Editing a nanobody against a fungal rhodanese domain

The target is a rhodanese domain-containing protein from Dothideomycetes.

Target sequence: MPQLSSRSTLPQSRCPSAQTTSPASITREALLRVLKYEDAPAKTHLLIDVRRTDHEGGTIHSSLNLPAQTFYHSRSTLARLCSAAKVAVVVFYCGSSRGRGPRCACWFADYLADHDIDGTQSVVLEGGVKGWVRAGREYIEFMEGFEGGKWEEQEEGGVVKGN

Starting nanobody, numbered sequentially along the chain: QVQLVESGGGLVQAGGSLRLSCAASGRTVSSNALGWFRQAPGKEREFVAVVFPGGTLTDYAHSVKGRFTISRDNAKNTVYLQMNSLKPEDTAVYYCAVMKQGRRSYDNYYWGQGTQVTVSS

The predicted pose of the binder on its target:
């Protein structure tokens, strides 16, 4: 399991720290494989983009955007929907998956454990959407709303310049 | 409480194949992510492969991608690791693991006893 930052971007006065400190994770290669062969995105996995701005620079195909700032109070609704839809894995991501993504994954893991919910696993996507974009055109083809210029402004930038 | 028993290890020549099995008892593990780890002499235990509930989401250590395949059979409460194109560096004790989401669990795993795999050159 890769090491993940426990850094928080949410107001601490309203949300407790998660008890889970090392969320399970998956690689972008594993997620891409599922996206290529999955008929319906909600059958086996559910992607949650916890970034605040909707689809800034694009989002990974079939993501729900649930900003981290309000996610904590949505845990019960998400768990109920996952149970009803037989979602086996919820995959959280943010820009780099160093702060908001891992924190939300840990909060959801705690909720599932506290309520004895075994049918759904909470994981984080290693490297987040920034890592996804940096991996190249094969990954970008599975994004919605991709805007290459947005990524050129960041330290990783690194998709196709000028395209 | 869950007990995990690995089997299928042994001695094999480089280039050969082995299939590991891990049977879980004491509770059903169909709702858990299941994994394989390995530990070579003098080294730390390392991740090899994981399969999530539903069976379609899998992930692998870089060193085994394309050679190893993890799968599960929920009716038998069992996880498998098909190991092809084995190399001497694959020599290790292989451990089955059940991933659990526990609030107080710091490693999120239950472990089997391990099975030895030895790959001769």
């Amino acid at each position: 399991m890769p090491q993940l930052s426990s850094r928080s971007t949410l107001p601490q006065s309203r949300c407790p720290s998660a008890q889970t400190t090392s969320p399970a994770s998956i690689t972008r290669e594993a997620l891409l494989r599922v996206l290529k062969y999955e008929d319906a995105p909600a059958k086996t996995h559910l992607l949650i983009d916890v970034r605040r701005t909707d689809h800034e620079g694009g989002t990974i195909h079939s993501s729900l955007n649930l900003p981290a700032q309000t996610f904590y109070h949505s845990r019960s609704t998400l768990a109920r929907l996952c149970s009803a839809a037989k979602v086996a894995v919820v995959v959280f991501y943010c820009g780099s998956s160093r702060g908001r993504g891992p924190r939300c994954a840990c909060w959801f893991a705690d909720y599932l454990a506290d309520h004895d919910i075994d049918g759904t696993q909470s994981v984080v996507l290693e490297g987040g959407v920034k890592g996804w974009v940096r991996a190249g055109r094969e990954y970008i083809e599975f994004m919605e709303g991709f805007e290459g210029g947005k990524w050129e402004e960041q330290e990783e930038g690194g998709v196709v310049k000028g395209n | 409480q869950v007990q995990l028993v690995e089997s299928g290890g042994g001695l094999v020549q480089a280039g050969g194949s082995l299939r590991l099995s891990c049977a879980a008892s004491g509770r059903t593990v169909s709702s858990n992510a299941l994994g394989w780890f390995r530990q070579a002499p003098g080294k730390e235990r390392e991740f090899v492969a994981v399969v999530f509930p539903g069976g379609t989401l899998t992930d692998y250590a870089h060193s085994v991608k394309g050679r190893f395949t993890i799968s599960r059979d929920n009716a038998k409460n069992t996880v498998y690791l098909q190991m092809n194109s084995l190399k001497p560096e694959d020599t290790a004790v292989y451990y089955c693991a059940v991933m659990k989401q526990g609030r107080r669990s710091y490693d999120n795993y239950y472990w089997g006893q391990g099975t030895q795999v030895t790959v001769s050159s």

All structures and outcomes here are computed predictions, and no binding has been measured.

What happens when the starting nanobody takes the CDR2 edit proline 53 to alanine?

Prediction: The edit is predicted to strengthen binding, and this candidate becomes the running best. Pro53 rested against target Gln121, whereas Ala53 only grazes target Ala88. Binder Ser31 and Met99 also lose their packing on target Asp118 and Ala24. These contacts do not explain the gain, though removing proline's rigid ring may let the loop settle more comfortably.

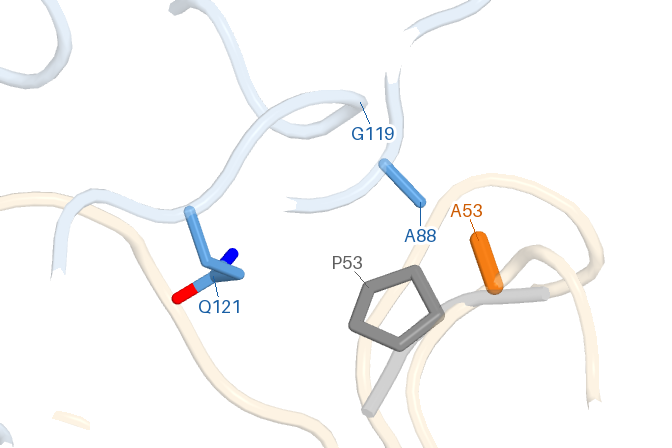
Proline 53 to alanine near target Ala88, Gly119 and Gln121, with the old side chain gray, the new one orange and target residues blue. Here and below, any dashes link polar atoms that lie close in one sampled model; only those that persist from model to model count as bonds in the text.

How does the running best respond to serine 31 to glutamate in CDR1, with threonine 56 to methionine and leucine 57 to tryptophan in CDR2?

Prediction: Together they are predicted to weaken binding, so none is kept. Trp57 reaches beyond leucine's patch of target Ala30, Val34 and Val89 to Ile26, Leu31, His45 and Val91, giving up Ala30. Met56 packs on target Glu38 and its backbone hydrogen-bonds to target Arg33. Glu31, like serine, only brushes target Asp118 and Gly119. Meanwhile, binder Arg27 loses its salt bridge to Asp118, and the backbone of binder Gly102 its hydrogen bond to target Thr20. Crowding by tryptophan or repulsion between Glu31 and Asp118 could be responsible, but neither is isolated.

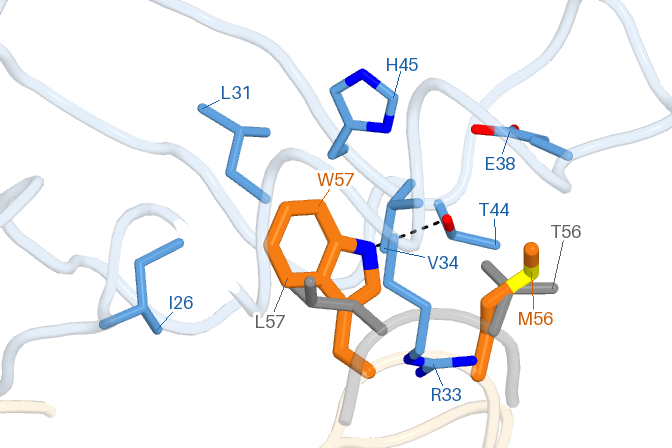
Leucine 57 to tryptophan and threonine 56 to methionine, with target Ile26, Leu31, Arg33, Val34, Glu38 and His45.

What follows from arginine 104 to leucine in CDR3?

Prediction: Weaker binding is predicted, and Arg104 stays. Arginine lay loosely beside target Gln19 and Thr20, while leucine packs on target Ala24. The binder again loses the Arg27 salt bridge and the Gly102 hydrogen bond, which may outweigh that small hydrophobic contact.

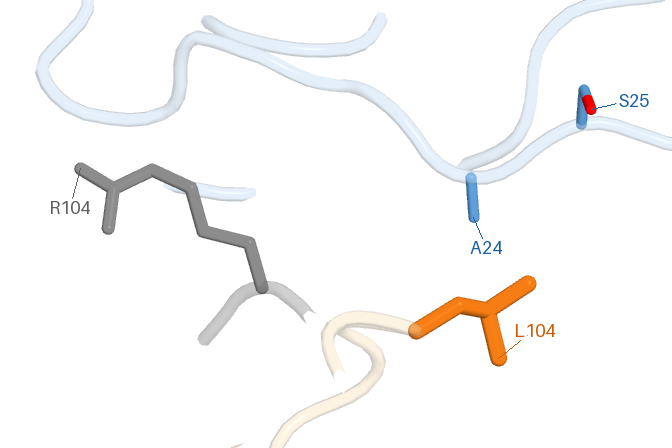
Arginine 104 to leucine near target Ala24 and Ser25, with the old binder laid onto the new pose.

What is the effect of glutamine 101 to histidine, also in CDR3?

Prediction: The edit is predicted to leave binding about the same, and the running best stands. Histidine keeps glutamine's packing on the target's helical Leu112 and Ala113, but not its packing on Gln121 or its hydrogen bond to the Thr120 backbone. The binder's Gly102 hydrogen bond also goes. The site appears to tolerate this exchange between polar side chains.

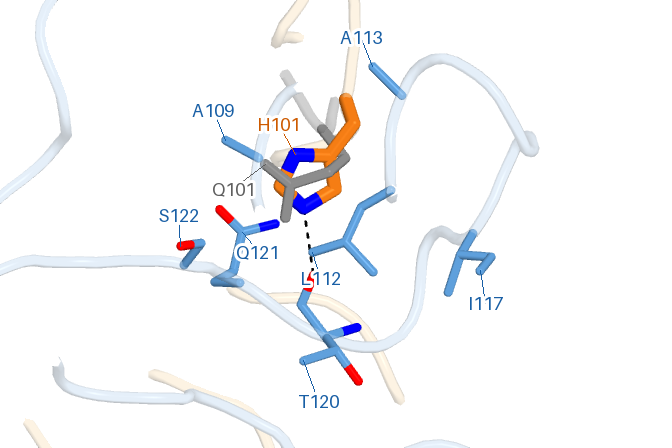
Glutamine 101 to histidine among target Leu112, Ala113, Thr120 and Gln121.

How does a candidate with aspartate 59 to asparagine in CDR2 fare?

Prediction: This edit is predicted to weaken binding greatly and is discarded. Asp59 hydrogen-bonds to both the backbone and side chain of target Thr27, and packs against Thr27 and Ala30. Asn59 bonds to the backbone of target Ser25 instead. Binder Leu57 comes off Ala30 and binder Thr58 loses its backbone bond to target Arg33, although Arg104 gains packing on target Gln19. Thr27 lies just ahead of a helix, where a negatively charged hydrogen-bond acceptor is often favored, so the neutral amide is probably a poor substitute despite its similar shape.

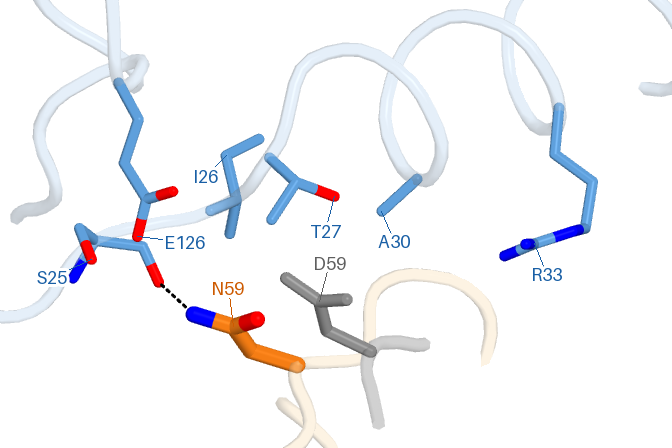
Aspartate 59 to asparagine beside target Ser25, Thr27, Ala30 and Arg33.

What does leucine 57 to threonine do to the running best?

Prediction: Binding is predicted to weaken sharply, and Leu57 is retained. The candidate has no reliable placement on the target, so its contacts cannot be read. Leucine covers the nonpolar target residues Ala30, Val34 and Val89, and threonine is probably too short and polar to do the same.

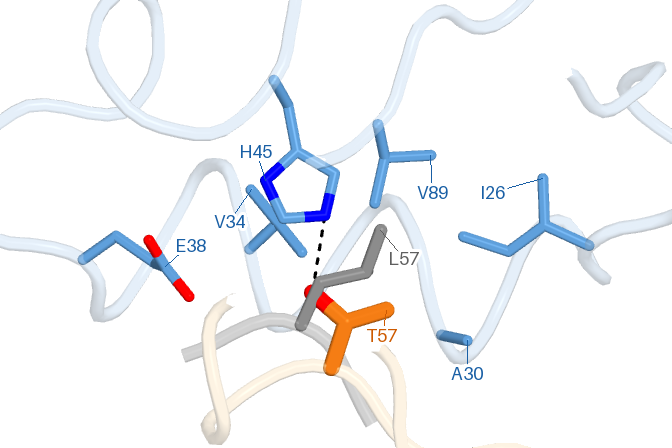
Leucine 57 to threonine, with target Ile26, Ala30, Val34 and Val89.

What comes of combining serine 31 to asparagine, lysine 100 to arginine and glutamine 101 to histidine?

Prediction: The combination is predicted to strengthen binding and becomes the running best. In CDR3, Lys100 only skimmed target Gln121, but Arg100 forms salt bridges with Asp116 and Asp118 in an acidic target loop. His101 packs on target Leu112 and Ala113, with its backbone hydrogen-bonded to Gln121, while glutamine's bond to target Thr120 and the Gly102 bond are lost. Asn31 stays at the fringe. Histidine alone made little difference, so arginine's charge pairing is a plausible contributor, though its share is not isolated.

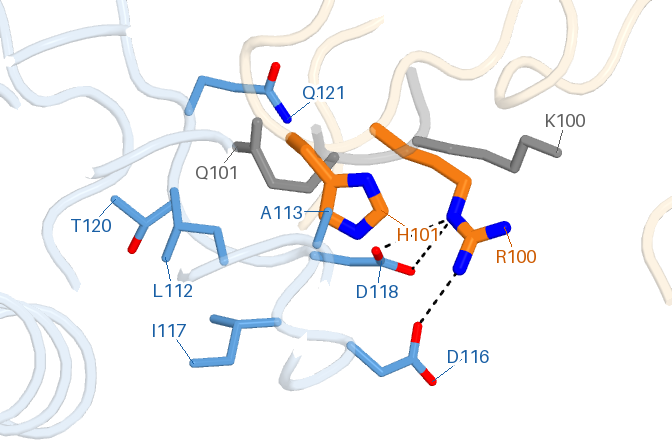
Glutamine 101 to histidine and lysine 100 to arginine, with target Leu112, Ala113, Asp116, Asp118 and Gln121.

What happens with arginine 100 to isoleucine?

Prediction: Much weaker binding is predicted, so Arg100 remains. Isoleucine cannot form salt bridges and makes only glancing contact with target Ile117 and Asp118. Binder His101 slips off target Leu112, and a new hydrogen bond from binder Asn32 to the Asp118 backbone does not appear to compensate. This suggests that the acidic loop suits a positive partner better than a hydrophobic one.

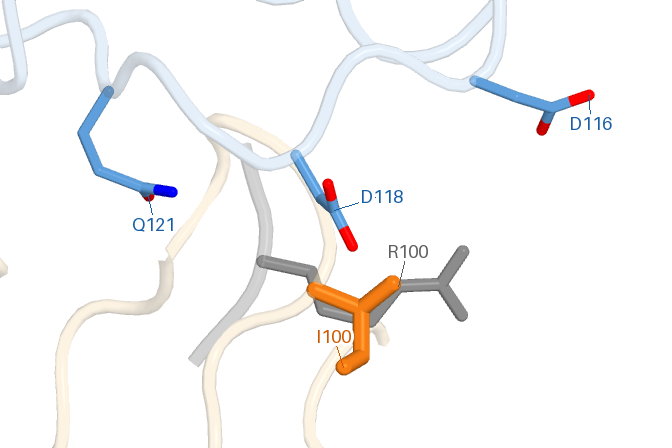
Arginine 100 to isoleucine near target Asp116, Asp118 and Gln121.

How do asparagine 31 to threonine, histidine 101 to valine and arginine 103 to histidine act together?

Prediction: They are predicted to weaken binding substantially, and all are dropped. The nanobody shifts on the target. Val101 leaves target Leu112 and Ala113 for Ser22, Pro23 and Ala24, while His103 lies against target Thr27, without arginine's salt bridge to Asp114. Thr31 packs on target Asp118. Binder Ala33 and Thr56 gain hydrogen bonds to target Gln121 and Thr44, but Ala33 and Phe52 stop packing on Gln121, and framework Lys65 loses its salt bridge to target Glu29. Displacement of CDR3 from its helix may be the main cost, but no single edit can be blamed.

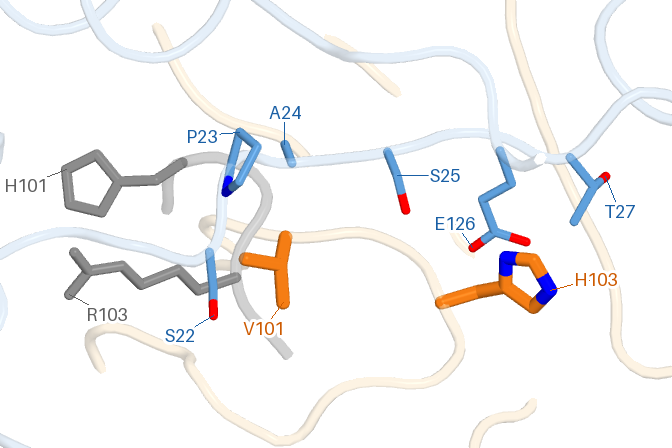
Histidine 101 to valine and arginine 103 to histidine near target Ser22, Pro23, Ala24 and Thr27, with the old binder laid onto the new pose.

What is the result of histidine 101 to phenylalanine?

Prediction: A large weakening of binding is predicted, and the running best keeps His101. Phenylalanine packs on target Gln121, but loses the backbone hydrogen bond to it and the packing on target Leu112 and Ala113. A larger ring with no polar atoms seems ill suited to a site bordered by the target's backbone groups.

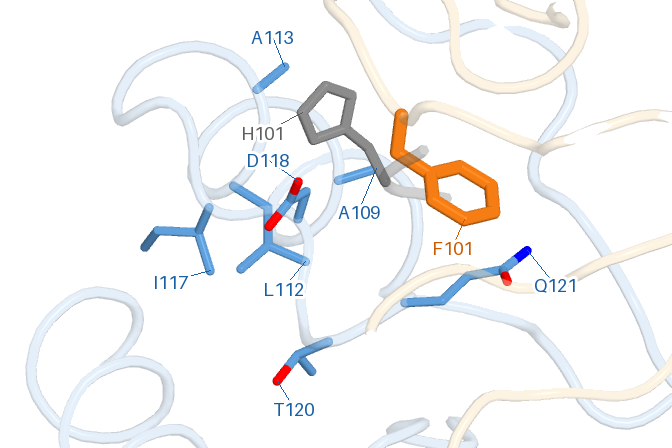
Histidine 101 to phenylalanine among target Leu112, Ala113, Thr120 and Gln121.

What if arginine 27 to asparagine in CDR1 accompanies arginine 100 to serine and arginine 104 to lysine in CDR3?

Prediction: This set is predicted to weaken binding severely and is not carried forward. Neither Asn27 nor Ser100 holds a lasting contact, so their predecessors' salt bridges to the target's acidic loop disappear. Position 104 has no stable partner before or after. Binder Lys65 also parts from target Glu29, and His101 from target Leu112. Lost charge pairing is a likely cause, consistent with the isoleucine candidate, though these edits are not separated.

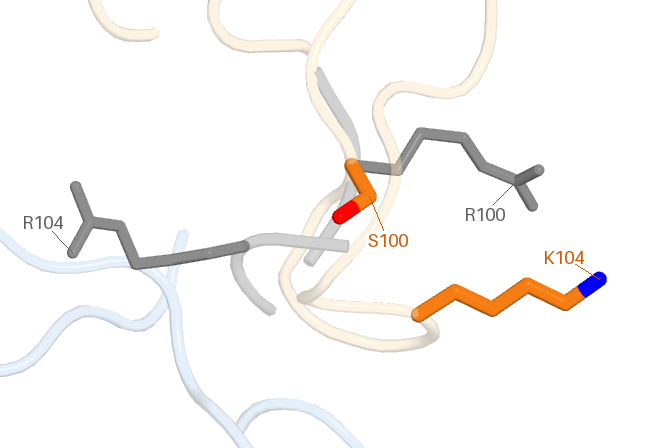
Arginine 104 to lysine and arginine 100 to serine, with the old binder laid onto the new pose and no target residue near enough to draw.

How does the running best respond to alanine 33 to leucine in CDR1?

Prediction: The edit is predicted to weaken binding drastically, so alanine stays. Binder Ala33 sits against Gln121 on a target strand, and with leucine no dependable complex emerges. There is probably room here for little more than a methyl group.

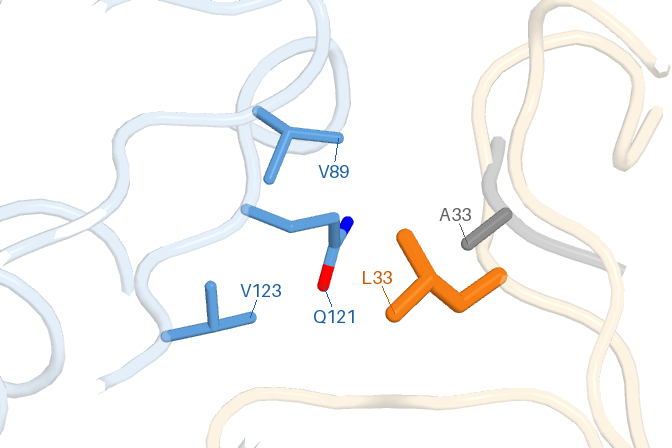
Alanine 33 to leucine beside target Val89, Gln121 and Val123.

What follows from phenylalanine 52 to tyrosine and threonine 58 to proline in CDR2, together with arginine 100 to lysine?

Prediction: Far weaker binding is predicted, and the running best is unchanged. The candidate's position on the target is uncertain. Before the edits, Phe52 packs on target Ile26, Val89, Gln121 and Val123, Thr58 hydrogen-bonds to target Arg33 through backbone and side chain, and Arg100 pairs with the acidic loop. Tyrosine could push a hydroxyl into a largely nonpolar patch, proline lacks threonine's hydroxyl and constrains the backbone, and lysine formed no such salt bridges earlier. Any of these might contribute.

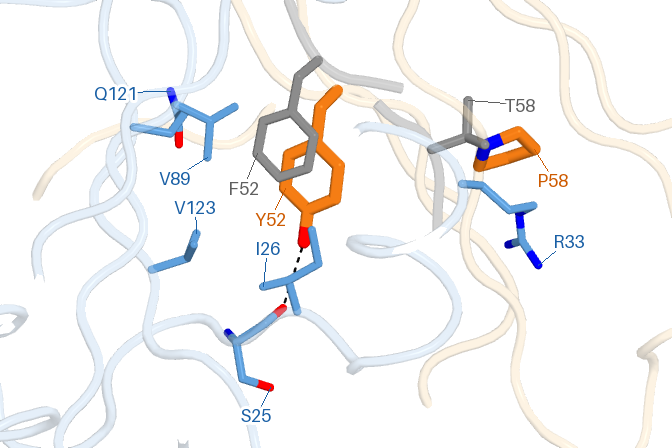
Phenylalanine 52 to tyrosine and threonine 58 to proline, with target Ile26, Arg33, Val89, Gln121 and Val123.

What comes of threonine 56 to isoleucine in CDR2, with histidine 101 to asparagine and tyrosine 106 to serine in CDR3?

Prediction: These edits are predicted to strengthen binding, and the candidate takes over as the running best. Thr56 only grazed target Val34 and Thr44, whereas Ile56 packs on the target's helical Val34 and Tyr37. Asn101 keeps the packing on target Leu112 and Ala113, hydrogen-bonds to Gln121 and the backbones of Ile117 and Thr120, and reaches Asp118 through its own backbone. Position 106 has no lasting contact either way. The pose shifts, and binder Arg27 loses its salt bridge. Both the hydrophobic packing and the compact amide's hydrogen bonds may help, but the credit cannot be divided.

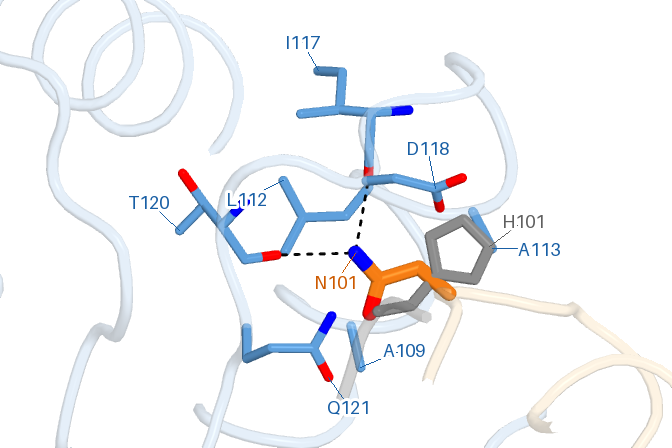
Histidine 101 to asparagine among target Leu112, Ala113, Ile117, Asp118, Thr120 and Gln121.

What does asparagine 101 to glycine do?

Prediction: It is predicted to weaken binding greatly, and Asn101 is kept. Glycine holds only a backbone-to-backbone hydrogen bond with target Asp118. Elsewhere, binder Arg27 regains its salt bridge, the Arg100 backbone bonds to target Gln121, and Arg103 packs on target Ala24. These gains evidently fail to replace what the asparagine side chain supplies.

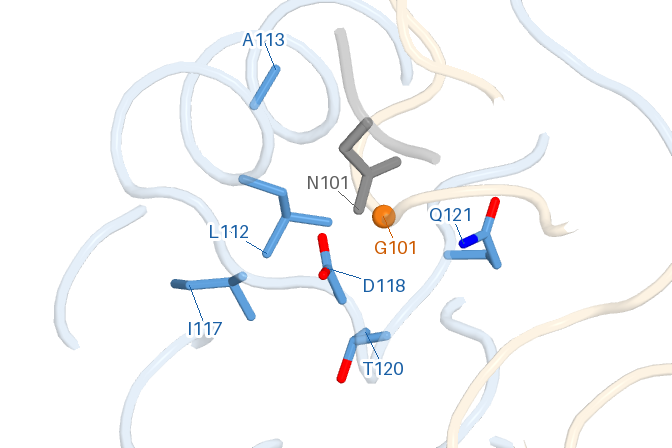
Asparagine 101 to glycine, with target Leu112, Ile117, Asp118, Thr120 and Gln121.

What is the effect of asparagine 101 to glutamate?

Prediction: Binding is predicted to weaken steeply, so the edit is set aside. No trustworthy pose is found. Glutamate cannot donate hydrogen bonds to the target's backbone carbonyls, and it brings negative charge near target Asp118. Since the similarly sized glutamine was tolerated in earlier designs, chemistry seems a likelier cause than length.

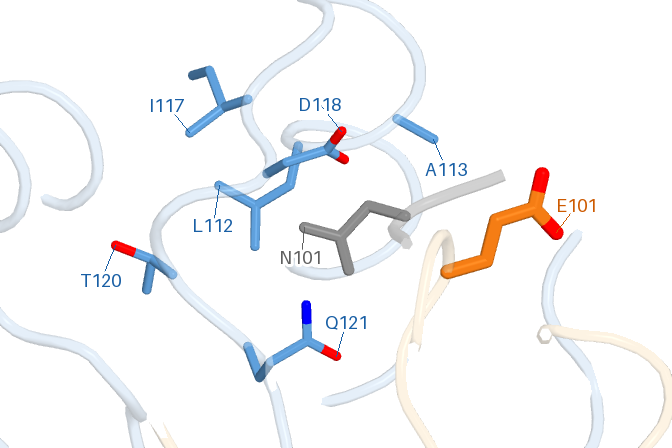
Asparagine 101 to glutamate near target Ile117, Asp118, Thr120 and Gln121, with the variant laid onto the earlier design's pose.

How does a candidate with phenylalanine 52 to serine fare?

Prediction: Much weaker binding is predicted, and Phe52 stays. The nanobody no longer settles into a well-defined position. A small polar serine presumably leaves uncovered the surface of target Ile26, Val89, Gln121 and Val123 that the aromatic ring fills.

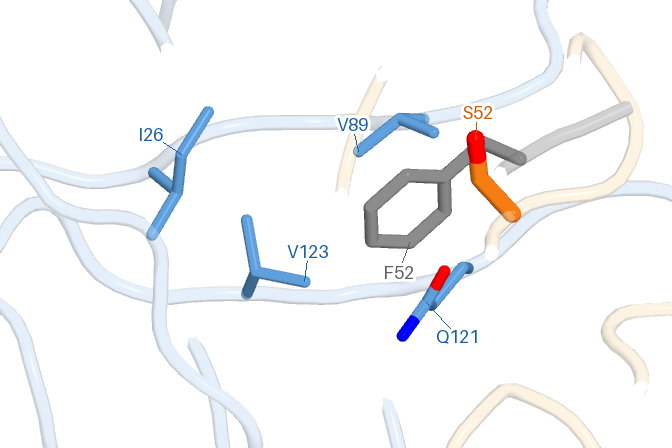
Phenylalanine 52 to serine, with target Ile26, Val89, Gln121 and Val123.

The best design overall carries serine 31 to asparagine, proline 53 to alanine, threonine 56 to isoleucine, lysine 100 to arginine, glutamine 101 to asparagine (by way of histidine) and tyrosine 106 to serine. Its interface is confidently modelled, and it is predicted to bind far more strongly than the starting nanobody.

Its sequence: QVQLVESGGGLVQAGGSLRLSCAASGRTVSNNALGWFRQAPGKEREFVAVVFAGGILTDYAHSVKGRFTISRDNAKNTVYLQMNSLKPEDTAVYYCAVMRNGRRSSDNYYWGQGTQVTVSS

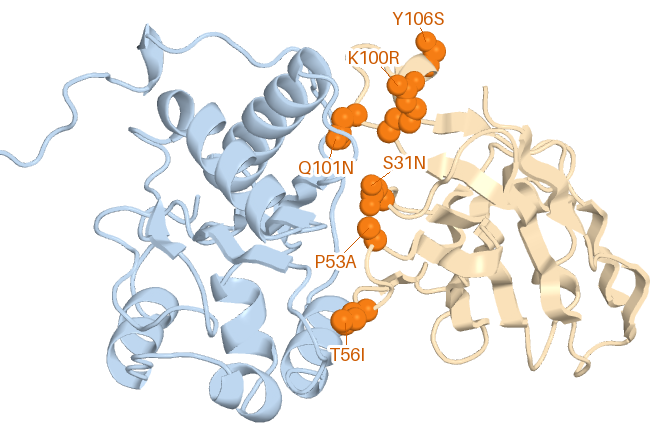
The whole final complex, with the target pale blue, the binder pale orange and side chains that differ from the start as orange spheres.

Against this target, the predictions favor a hydrophobic CDR2 held in place by polar contacts. Binder Phe52 and Leu57, joined by Ile56, cover the surface formed by target Ile26, Ala30, Val34, Tyr37, Val89 and Val123. Beside them, binder Asp59 and Thr58 hydrogen-bond to target Thr27 and Arg33, and Lys65 pairs with target Glu29. Small residues suit binder position 33, and alanine is preferred to proline at 53.

In CDR3, they favor a neutral polar side chain at 101, with asparagine in the best design packing on the target helix and bonding to the adjoining loop. Positive charge appears to suit the target's nearby aspartates: binder Arg103 pairs with Asp114, and Arg100 mattered in an earlier running best, though its salt bridges are not among the final design's main contacts. The changes to avoid are small polar residues at 52 or 57, bulk at 33, a neutral amide at 59, loss of charge at 100, and phenylalanine, glycine or glutamate at 101.